User: What surface does this nanobody cover on its target, the sulfur reduction protein DsrE from Betaproteobacteria?

Target: MSGHPSLAILMWSADLSAPERLATPFVMAQAALALDATVELYFTARSVQLLTPAAGATPIGFGAERLALGAYLAQSHAAGVRMYACSQALHAAGLRREDLIPACQGLGGSVQFIDRSLDPAWRTLVF

Starting nanobody: DVQLQASGGGSVQAGGSLRLSCVASQNLTFTTPMGWYRQVPGSQRERVALIFFYFTVYAGSVEGRFTISRDNAKNSIYLQMNNLKPEDSAVYYCRALIYGKYWGQGTQVTVSS

In silico complex, binder last:
């Protein structure tokens, strides 16, 4: 009942075509960590491309102060967010694990995310 | 790597005000989650206020009395504490999340009735 909440975030439709919307999942991940939750990010479909170094150079978010996507990823990783990429999505995009930033902790797919969504100790969000 | 220096604590009578400051040794951005926590001996640290991006969050017990703010040019956050109560007495700590979970040195707040 009073255990620490955990949050799994699926990055599914997010991509660089709308950079003003990309900061929100990282803001929510960092807010969850500040509230002492465990946080995982799962990247699948087109969103796996966000984990490449080239994508990291793009400034994202809105307002007066913006950071590059890579800075958000690095900040989230340093704060303790675990990041996983779907191997099938990487294959479809022509990407290998070594093409991803080092902050990506490993491969993880829909079964791993669904395991979280069926666990009452976890909450899920999709972007 | 990040050094946090909290100050501004002290003794005050109930109903009084104090302002706490926390200076970070590295540049802060609006994306840097920062916050104030407090601890009474024998208890766990409890969250008092957080600031991140354009949002602030307060514990219910302090809402309406405490205000957190940030000055990125000075790498600082502040906690304005008004209408202080004896139950607000604690060691207050600041926290920066961006480089792991760094805690600042605590500053004692003592509110006498």
């Amino acid at each position: 009942m009073s255990g620490h909440p955990s949050l799994a975030i699926l990055m599914w439709s997010a991509d660089l075509s709308a950079p003003e919307r990309l900061a929100t999942p990282f803001v929510m991940a960092q807010a969850a960590l500040a509230l002492d939750a465990t946080v995982e990010l799962y990247f699948t479909a087109r969103s796996v491309q966000l984990l490449t170094p080239a994508a990291g150079a793009t400034p994202i978010g809105f307002g007066a102060e913006r950071l590059a996507l890579g800075a958000y990823l690095a900040q989230s990783h340093a704060a303790g967010v675990r990041m996983y990429a779907c191997s099938q999505a990487l294959h479809a995009a022509g990407l290998r694990r070594e093409d991803l930033i080092p902050a990506c902790q490993g491969l993880g797919g829909s079964v791993q995310f669904i395991d979280r969504s069926l666990d009452p100790a976890w909450r899920t969000l999709v972007f | 790597d990040v050094q946090l220096q909290a100050s501004g604590g002290g003794s005050v009578q109930a109903g009084g005000s104090l302002r706490l400051s926390c200076v970070a040794s590295q540049n802060l951005t609006f994306t840097t989650p920062m916050g104030w926590y407090r601890q009474v001996p024998g208890s766990q640290r409890e969250r008092v206020a957080l600031i991140f991006f354009y949002f602030t969050v307060y514990a219910g017990s302090v809402e309406g009395r405490f205000t957190i703010s940030r000055d990125n040019a000075k790498n600082s956050i502040y906690l304005q504490m008004n209408n202080l109560k004896p139950e607000d007495s604690a060691v207050y700590y600041c926290r920066a999340l961006i480089y792991g979970k760094y805690w600042g040195q605590g500053t004692q707040v003592t509110v006498s009735s």

Model: It covers a largely nonpolar, helical patch including target Val27, Ala31, Leu33, Ala34, Leu35, Ala78 and Ala79, along with polar Gln30 and an acidic loop residue, Asp36. All structures and outcomes here are computed, not measured. Numbering is sequential along each chain, not an antibody scheme, and mutations are always in the binder.

User: The first round changes Thr31 to Ser, Phe52 to Thr and Phe53 to Tyr. These residues rest, respectively, on target Leu67 and Tyr72, Ala31, and Val27 and Tyr72. Does binding strengthen or weaken?

Model: It is predicted to weaken, with no reliable pose. Losing the ring at 52 may uncover nonpolar surface, though the mutations can't be separated. The start remains the best design so far.

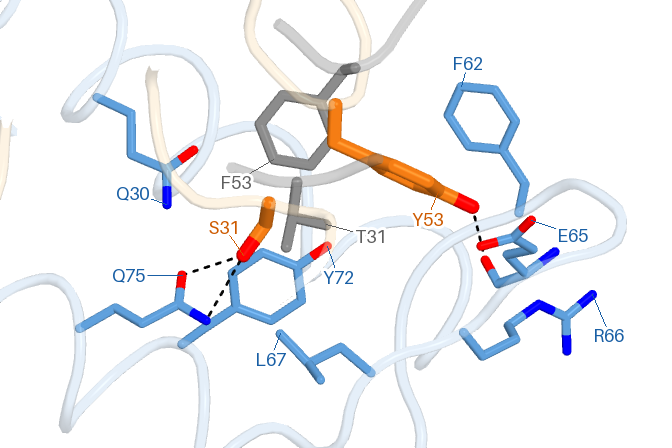
Thr31 to Ser and Phe53 to Tyr near target Gln30, Leu67 and Tyr72, with old side chains gray, new ones orange and target residues blue. Here and below, any dashes link polar atoms that lie close in one sampled model; the text goes by what most predictions agree on, which may be fewer bonds.

User: Tell me if Tyr54 to Arg compromises binding. The tyrosine grazes target Phe62 and Glu65.

Model: No, predicted binding is about the same, although the pose is uncertain. The position seems peripheral, and Tyr54 stays.

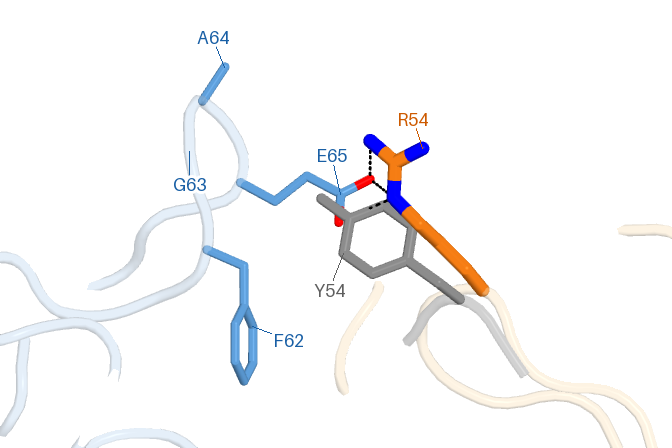
Tyr54 to Arg beside target Phe62 and Glu65.

User: Are Ile98 to Leu, Tyr99 to Asn and Lys101 to Phe bad news? In CDR3, Ile98 brushes target Ala78, Lys101 brushes target Asp36, and Tyr99 has no stable partner.

Model: No, predicted binding rises, and all three are kept. Asn99 settles against target Ala78, while Leu98 and Phe101 touch only lightly. Binder Phe52 gains target Gln30, though a few other contacts lapse. The trio may seat the loop better.

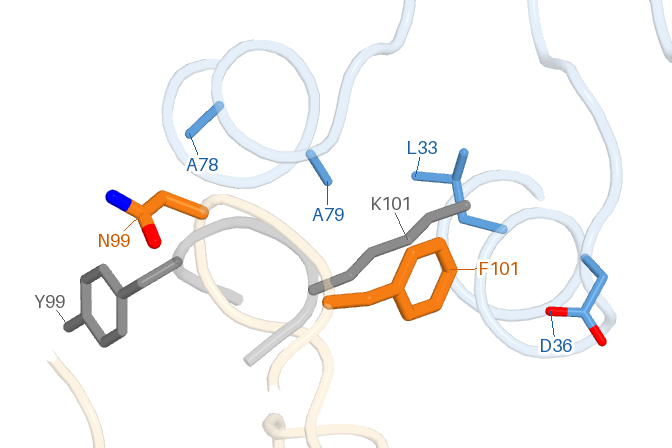
Tyr99 to Asn and Lys101 to Phe near target Leu33, Asp36 and Ala78.

User: Phe30 lies on target Glu65, Leu97 covers target Leu33, Ala34 and Ala79, and Leu98 is marginal. Phe30 to Leu, Leu97 to Thr and Leu98 to Met would impair recognition. True?

Model: True, as predicted, and no dependable pose emerges. Small, polar threonine plausibly suits that greasy patch poorly, but it isn't tested alone. The set is dropped.

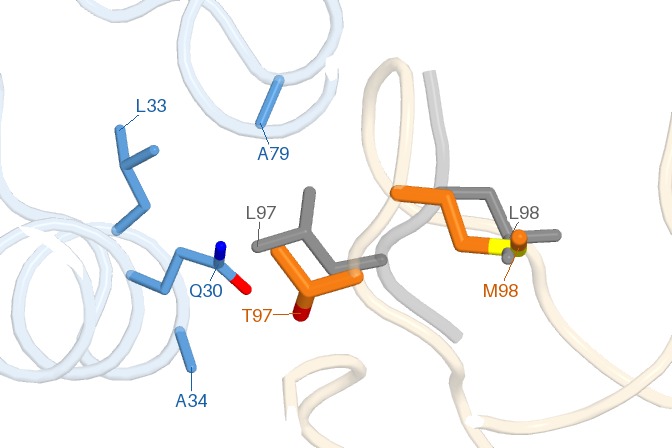
Leu97 to Thr and Leu98 to Met near target Leu33, Ala34 and Ala79.

User: Does Phe53 to Arg, in CDR2, strengthen or weaken binding? The ring sits on target Val27.

Model: It is predicted to strengthen it and carries forward. Arginine still lies on Val27, while binder Tyr37 and Arg47 add contacts with target Asp36 and Leu35. Its long stem probably preserves packing, and its charged tip suits polar surroundings.

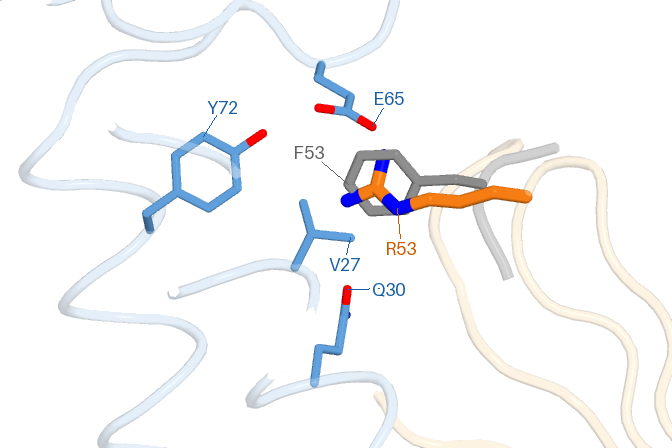
Phe53 to Arg near target Val27, Gln30 and Glu65.

User: Tell me whether Leu28 to Ile hurts. This CDR1 leucine has no lasting target contact.

Model: No, modelled binding is intact but no better. Isoleucine finds no partner either, so Leu28 stays.

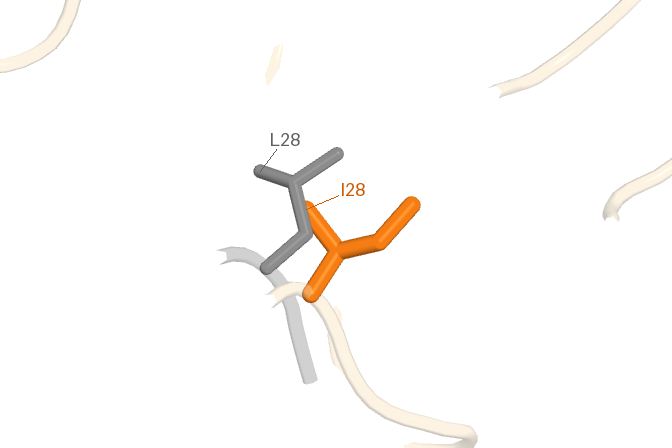
Leu28 to Ile, with no target residue close enough to draw.

User: Are Phe30 to Asn, Arg53 to Lys and Gly100 to Ala bad news? Phe30 now meets target Ala64, Arg53 meets target Val27, and Gly100 skims target Ala78 and Ala79.

Model: Yes, predicted binding suffers, so none is kept. Asn30 loses contact, Ala100 only skims Ala78, and Lys53 trades Val27 for a salt bridge with target Glu65. That charge pair apparently cannot offset the combined losses.

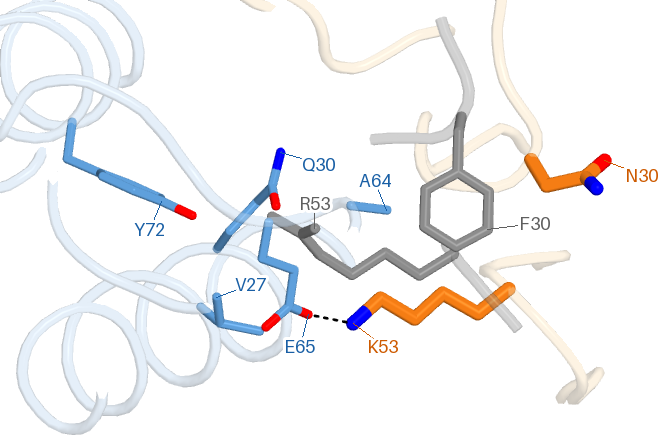
Arg53 to Lys and Phe30 to Asn near target Val27, Ala64 and Glu65.

User: In CDR1, Thr29 and Thr32 lack steady partners, while Pro33 presses on target Gln30 and Ala34. Thr29 to Ser, Thr32 to Ile and Pro33 to Ala would impair recognition. True?

Model: Not true; recognition is predicted to improve, making this the best design so far. Ile32 takes over Gln30, Ala33 grazes Ala34, and Ser29 stays free. Binder Gly100 forms a backbone hydrogen bond with target Ala78. Removing proline may let the loop bring isoleucine into reach.

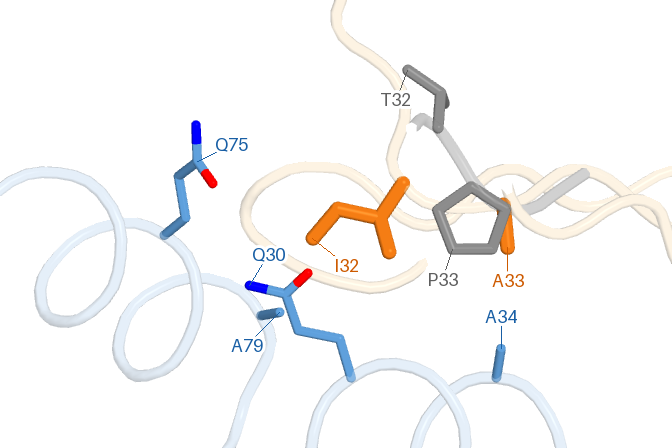
Pro33 to Ala and Thr32 to Ile near target Gln30 and Ala34.

User: Do Ile32 to Val, Phe52 to Gly and Val57 to Tyr strengthen or weaken binding? Ile32 touches target Gln30, Phe52 spans target Val27, Gln30 and Ala31, and Val57 brushes target Leu35.

Model: They are predicted to weaken it and are discarded. Val32 keeps Gln30 and adds target Gln75, but Gly52 and Tyr57 hold nothing, and binder Tyr37 releases target Asp36. The gap left by the ring is the likeliest cause.

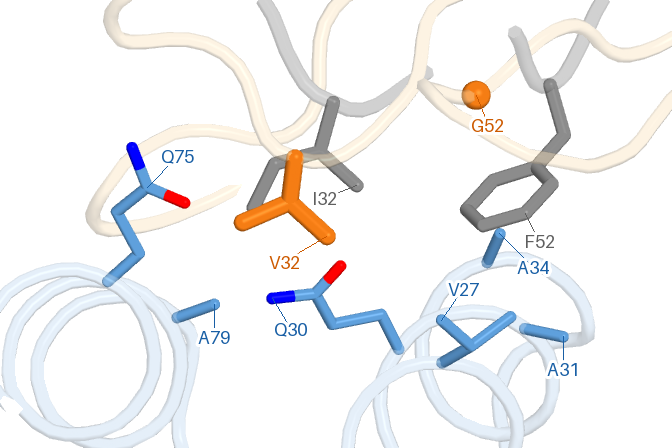
Ile32 to Val and Phe52 to Gly near target Val27, Gln30 and Ala31.

User: Tell me if Phe52 to Trp, Arg95 to His and Gly100 to Phe compromise binding. Phe52 covers that same patch, Arg95 bonds to target Asp36 and the Ala34 backbone, and Gly100 bonds to target Ala78.

Model: Yes, severely in the prediction, leaving no trustworthy pose. Histidine, shorter and mostly uncharged, probably forfeits the salt bridge, and the larger rings may crowd the helices. None is kept.

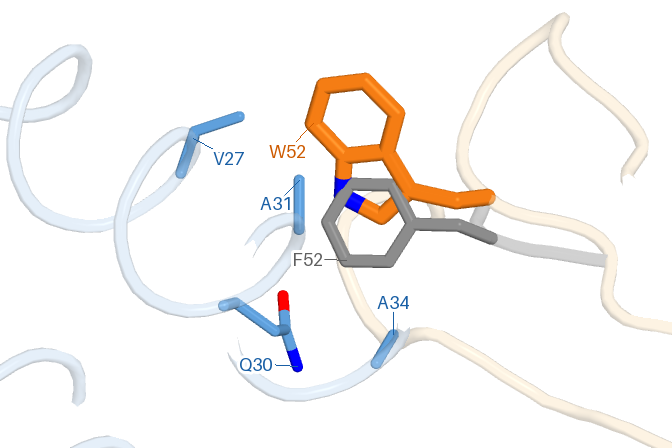
Phe52 to Trp near target Val27, Gln30 and Ala31.

User: Is Phe30 to Asn alone bad news? The ring now has no steady contact.

Model: No, the prediction is neutral. Asparagine is equally unengaged, suggesting the position matters little in this design. Phe30 stays.

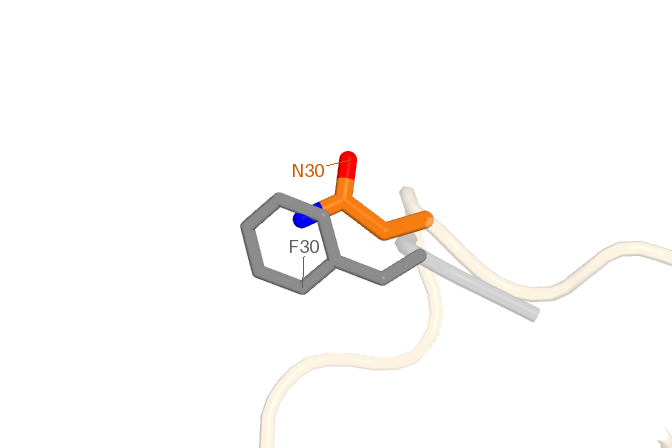
Phe30 to Asn, with no target residue near enough to show.

User: Thr31 and Tyr54 now lack stable partners, and Val57 grazes target Leu35. Thr31 to Met, Tyr54 to Gly and Val57 to Leu would impair recognition. True?

Model: Not true; predicted recognition improves, and all three carry forward. Met31 and Gly54 remain free, and Leu57 merely grazes Leu35, so the contacts don't explain the gain.

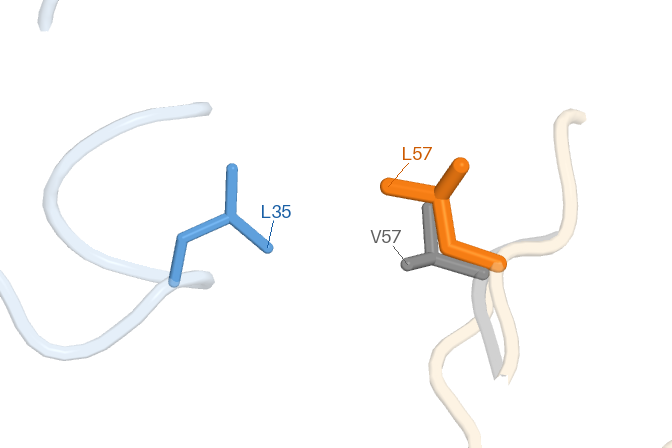
Val57 to Leu beside target Leu35.

User: Do Arg53 to Val, Leu97 to Phe and Asn99 to Tyr strengthen or weaken binding? Arg53 lies on target Val27 and now hydrogen-bonds to target Gln30. Leu97 covers target Leu33, Ala34 and Ala79, and Asn99 meets target Ala78.

Model: They are predicted to weaken it greatly, with no credible pose, and are dropped. Valine cannot make arginine's hydrogen bond, and the rings may overfill a close fit.

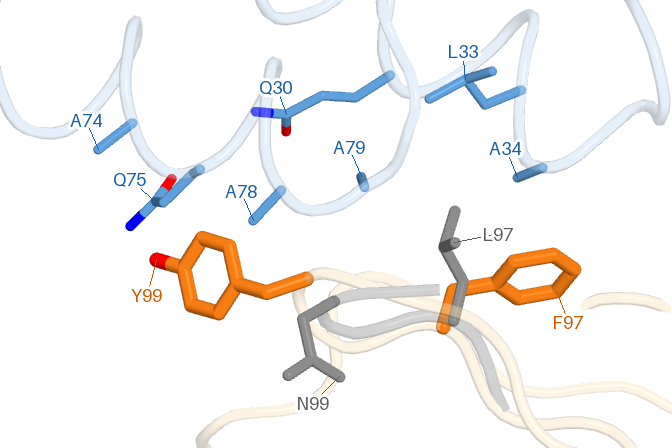
Asn99 to Tyr and Leu97 to Phe, laid onto the earlier design's pose near target Leu33, Ala34, Ala78 and Ala79.

User: Tell me if reverting Arg53 to Phe, with those same starting contacts, compromises binding.

Model: Yes, predicted binding falls. Phenylalanine keeps target Val27 but loses the bond to Gln30, suggesting this spot rewards both packing and a polar tip. Arg53 stays.

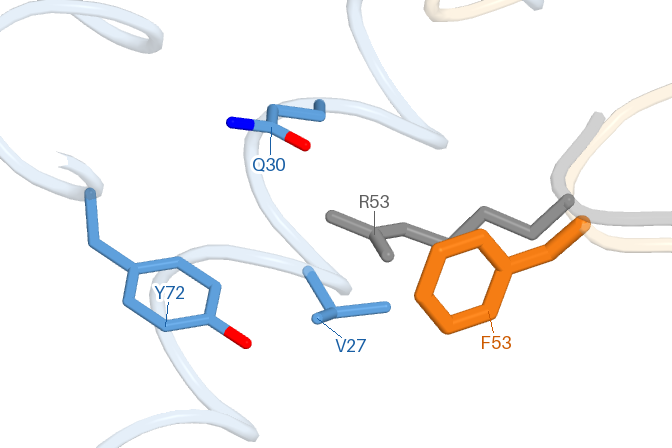
Arg53 to Phe near target Val27 and Gln30.

User: Are Ala33 to Tyr, Gly100 to Trp and Phe101 to Leu bad news? The old residues lightly touch target Ala34, Ala78 and Ala79, and Leu33, respectively.

Model: Yes, predicted binding suffers badly, so they are dropped. The newcomers press on Ala34, Ala78 and Ala79, but binder Leu50 loses target Ala34 and Leu35, and Arg95 loses its backbone bond. Added bulk probably props the interface open.

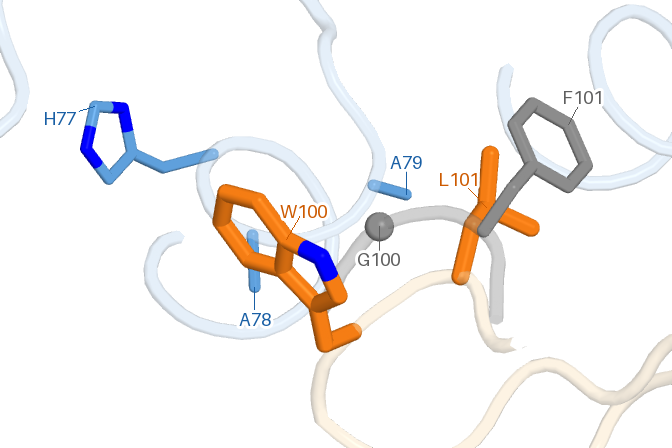
Gly100 to Trp and Phe101 to Leu near target Ala78 and Ala79, with the old binder laid onto the new pose.

User: Ile32 and Arg53 both engage target Gln30, Arg53 also meets target Val27, and Leu97 covers its nonpolar patch. Ile32 to Leu, Arg53 to Leu and Leu97 to Val would impair recognition. True?

Model: True, with a large predicted loss. Leu32 retains Gln30, but Leu53 only skims Val27 and Val97 loses its hold. Both seem too short, and the set is discarded.

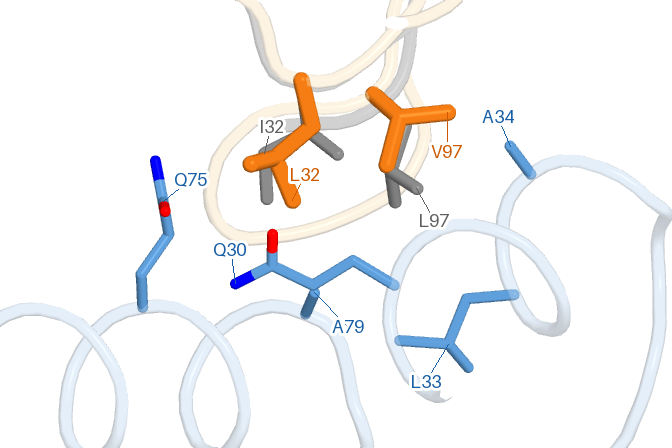
Leu97 to Val and Ile32 to Leu near target Gln30, Leu33, Ala34 and Ala79.

User: Do Leu50 to Val, Leu97 to Val and Asn99 to Trp strengthen or weaken binding? Leu50 rests on target Ala34 and Leu35, Leu97 on target Leu33, Ala34 and Ala79, and Asn99 on target Ala78.

Model: They are predicted to weaken it sharply and aren't kept. Trp99 still meets Ala78, but both valines make only glancing contact, probably because they lack leucine's reach.

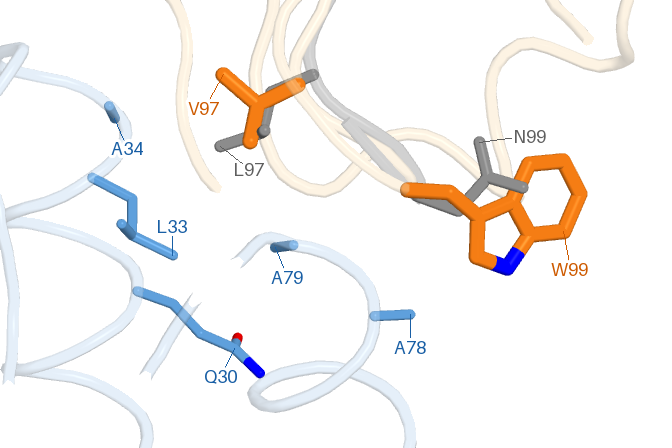
Leu97 to Val and Asn99 to Trp near target Leu33, Ala34, Ala78 and Ala79.

User: Which design is best overall?

Model: The one from round twelve, predicted to bind far better than the start, with a confidently modelled interface.

Final sequence: DVQLQASGGGSVQAGGSLRLSCVASQNLSFMIAMGWYRQVPGSQRERVALIFRGFTLYAGSVEGRFTISRDNAKNSIYLQMNNLKPEDSAVYYCRALLNGFYWGQGTQVTVSS

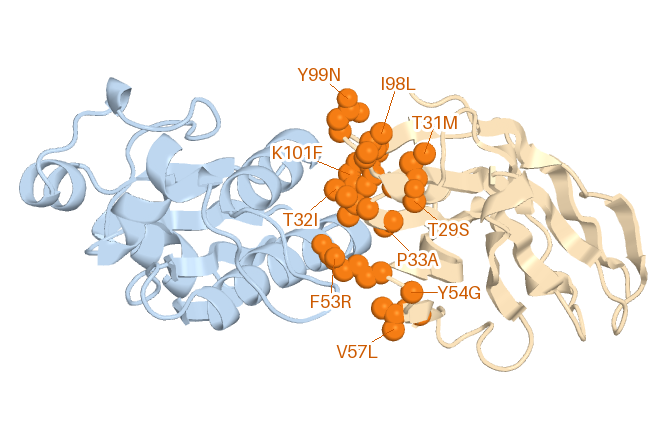
The final complex, with the target pale blue, the binder pale orange and side chains that differ from the start as orange spheres.

User: What does this target want from a binder?

Model: The predictions favor closely fitted nonpolar side chains with polar anchors. Binder Leu50 and Leu97 cover target Leu33 to Leu35 and Ala79, Phe52 spans target Val27, Gln30 and Ala31, and Ile32 and Asn99 rest on target Gln30 and Ala78. Arg53, the clearest single gain, combines packing on Val27 with a hydrogen bond to Gln30. Target Asp36 takes salt bridges from Arg47 and Arg95 and a hydrogen bond from Tyr37.

The predictions argue against shrinking binder positions 50, 52 or 97, replacing Arg53 or Arg95, or adding large rings at 33, 97, 99 or 100, though most of that evidence comes from combined mutations.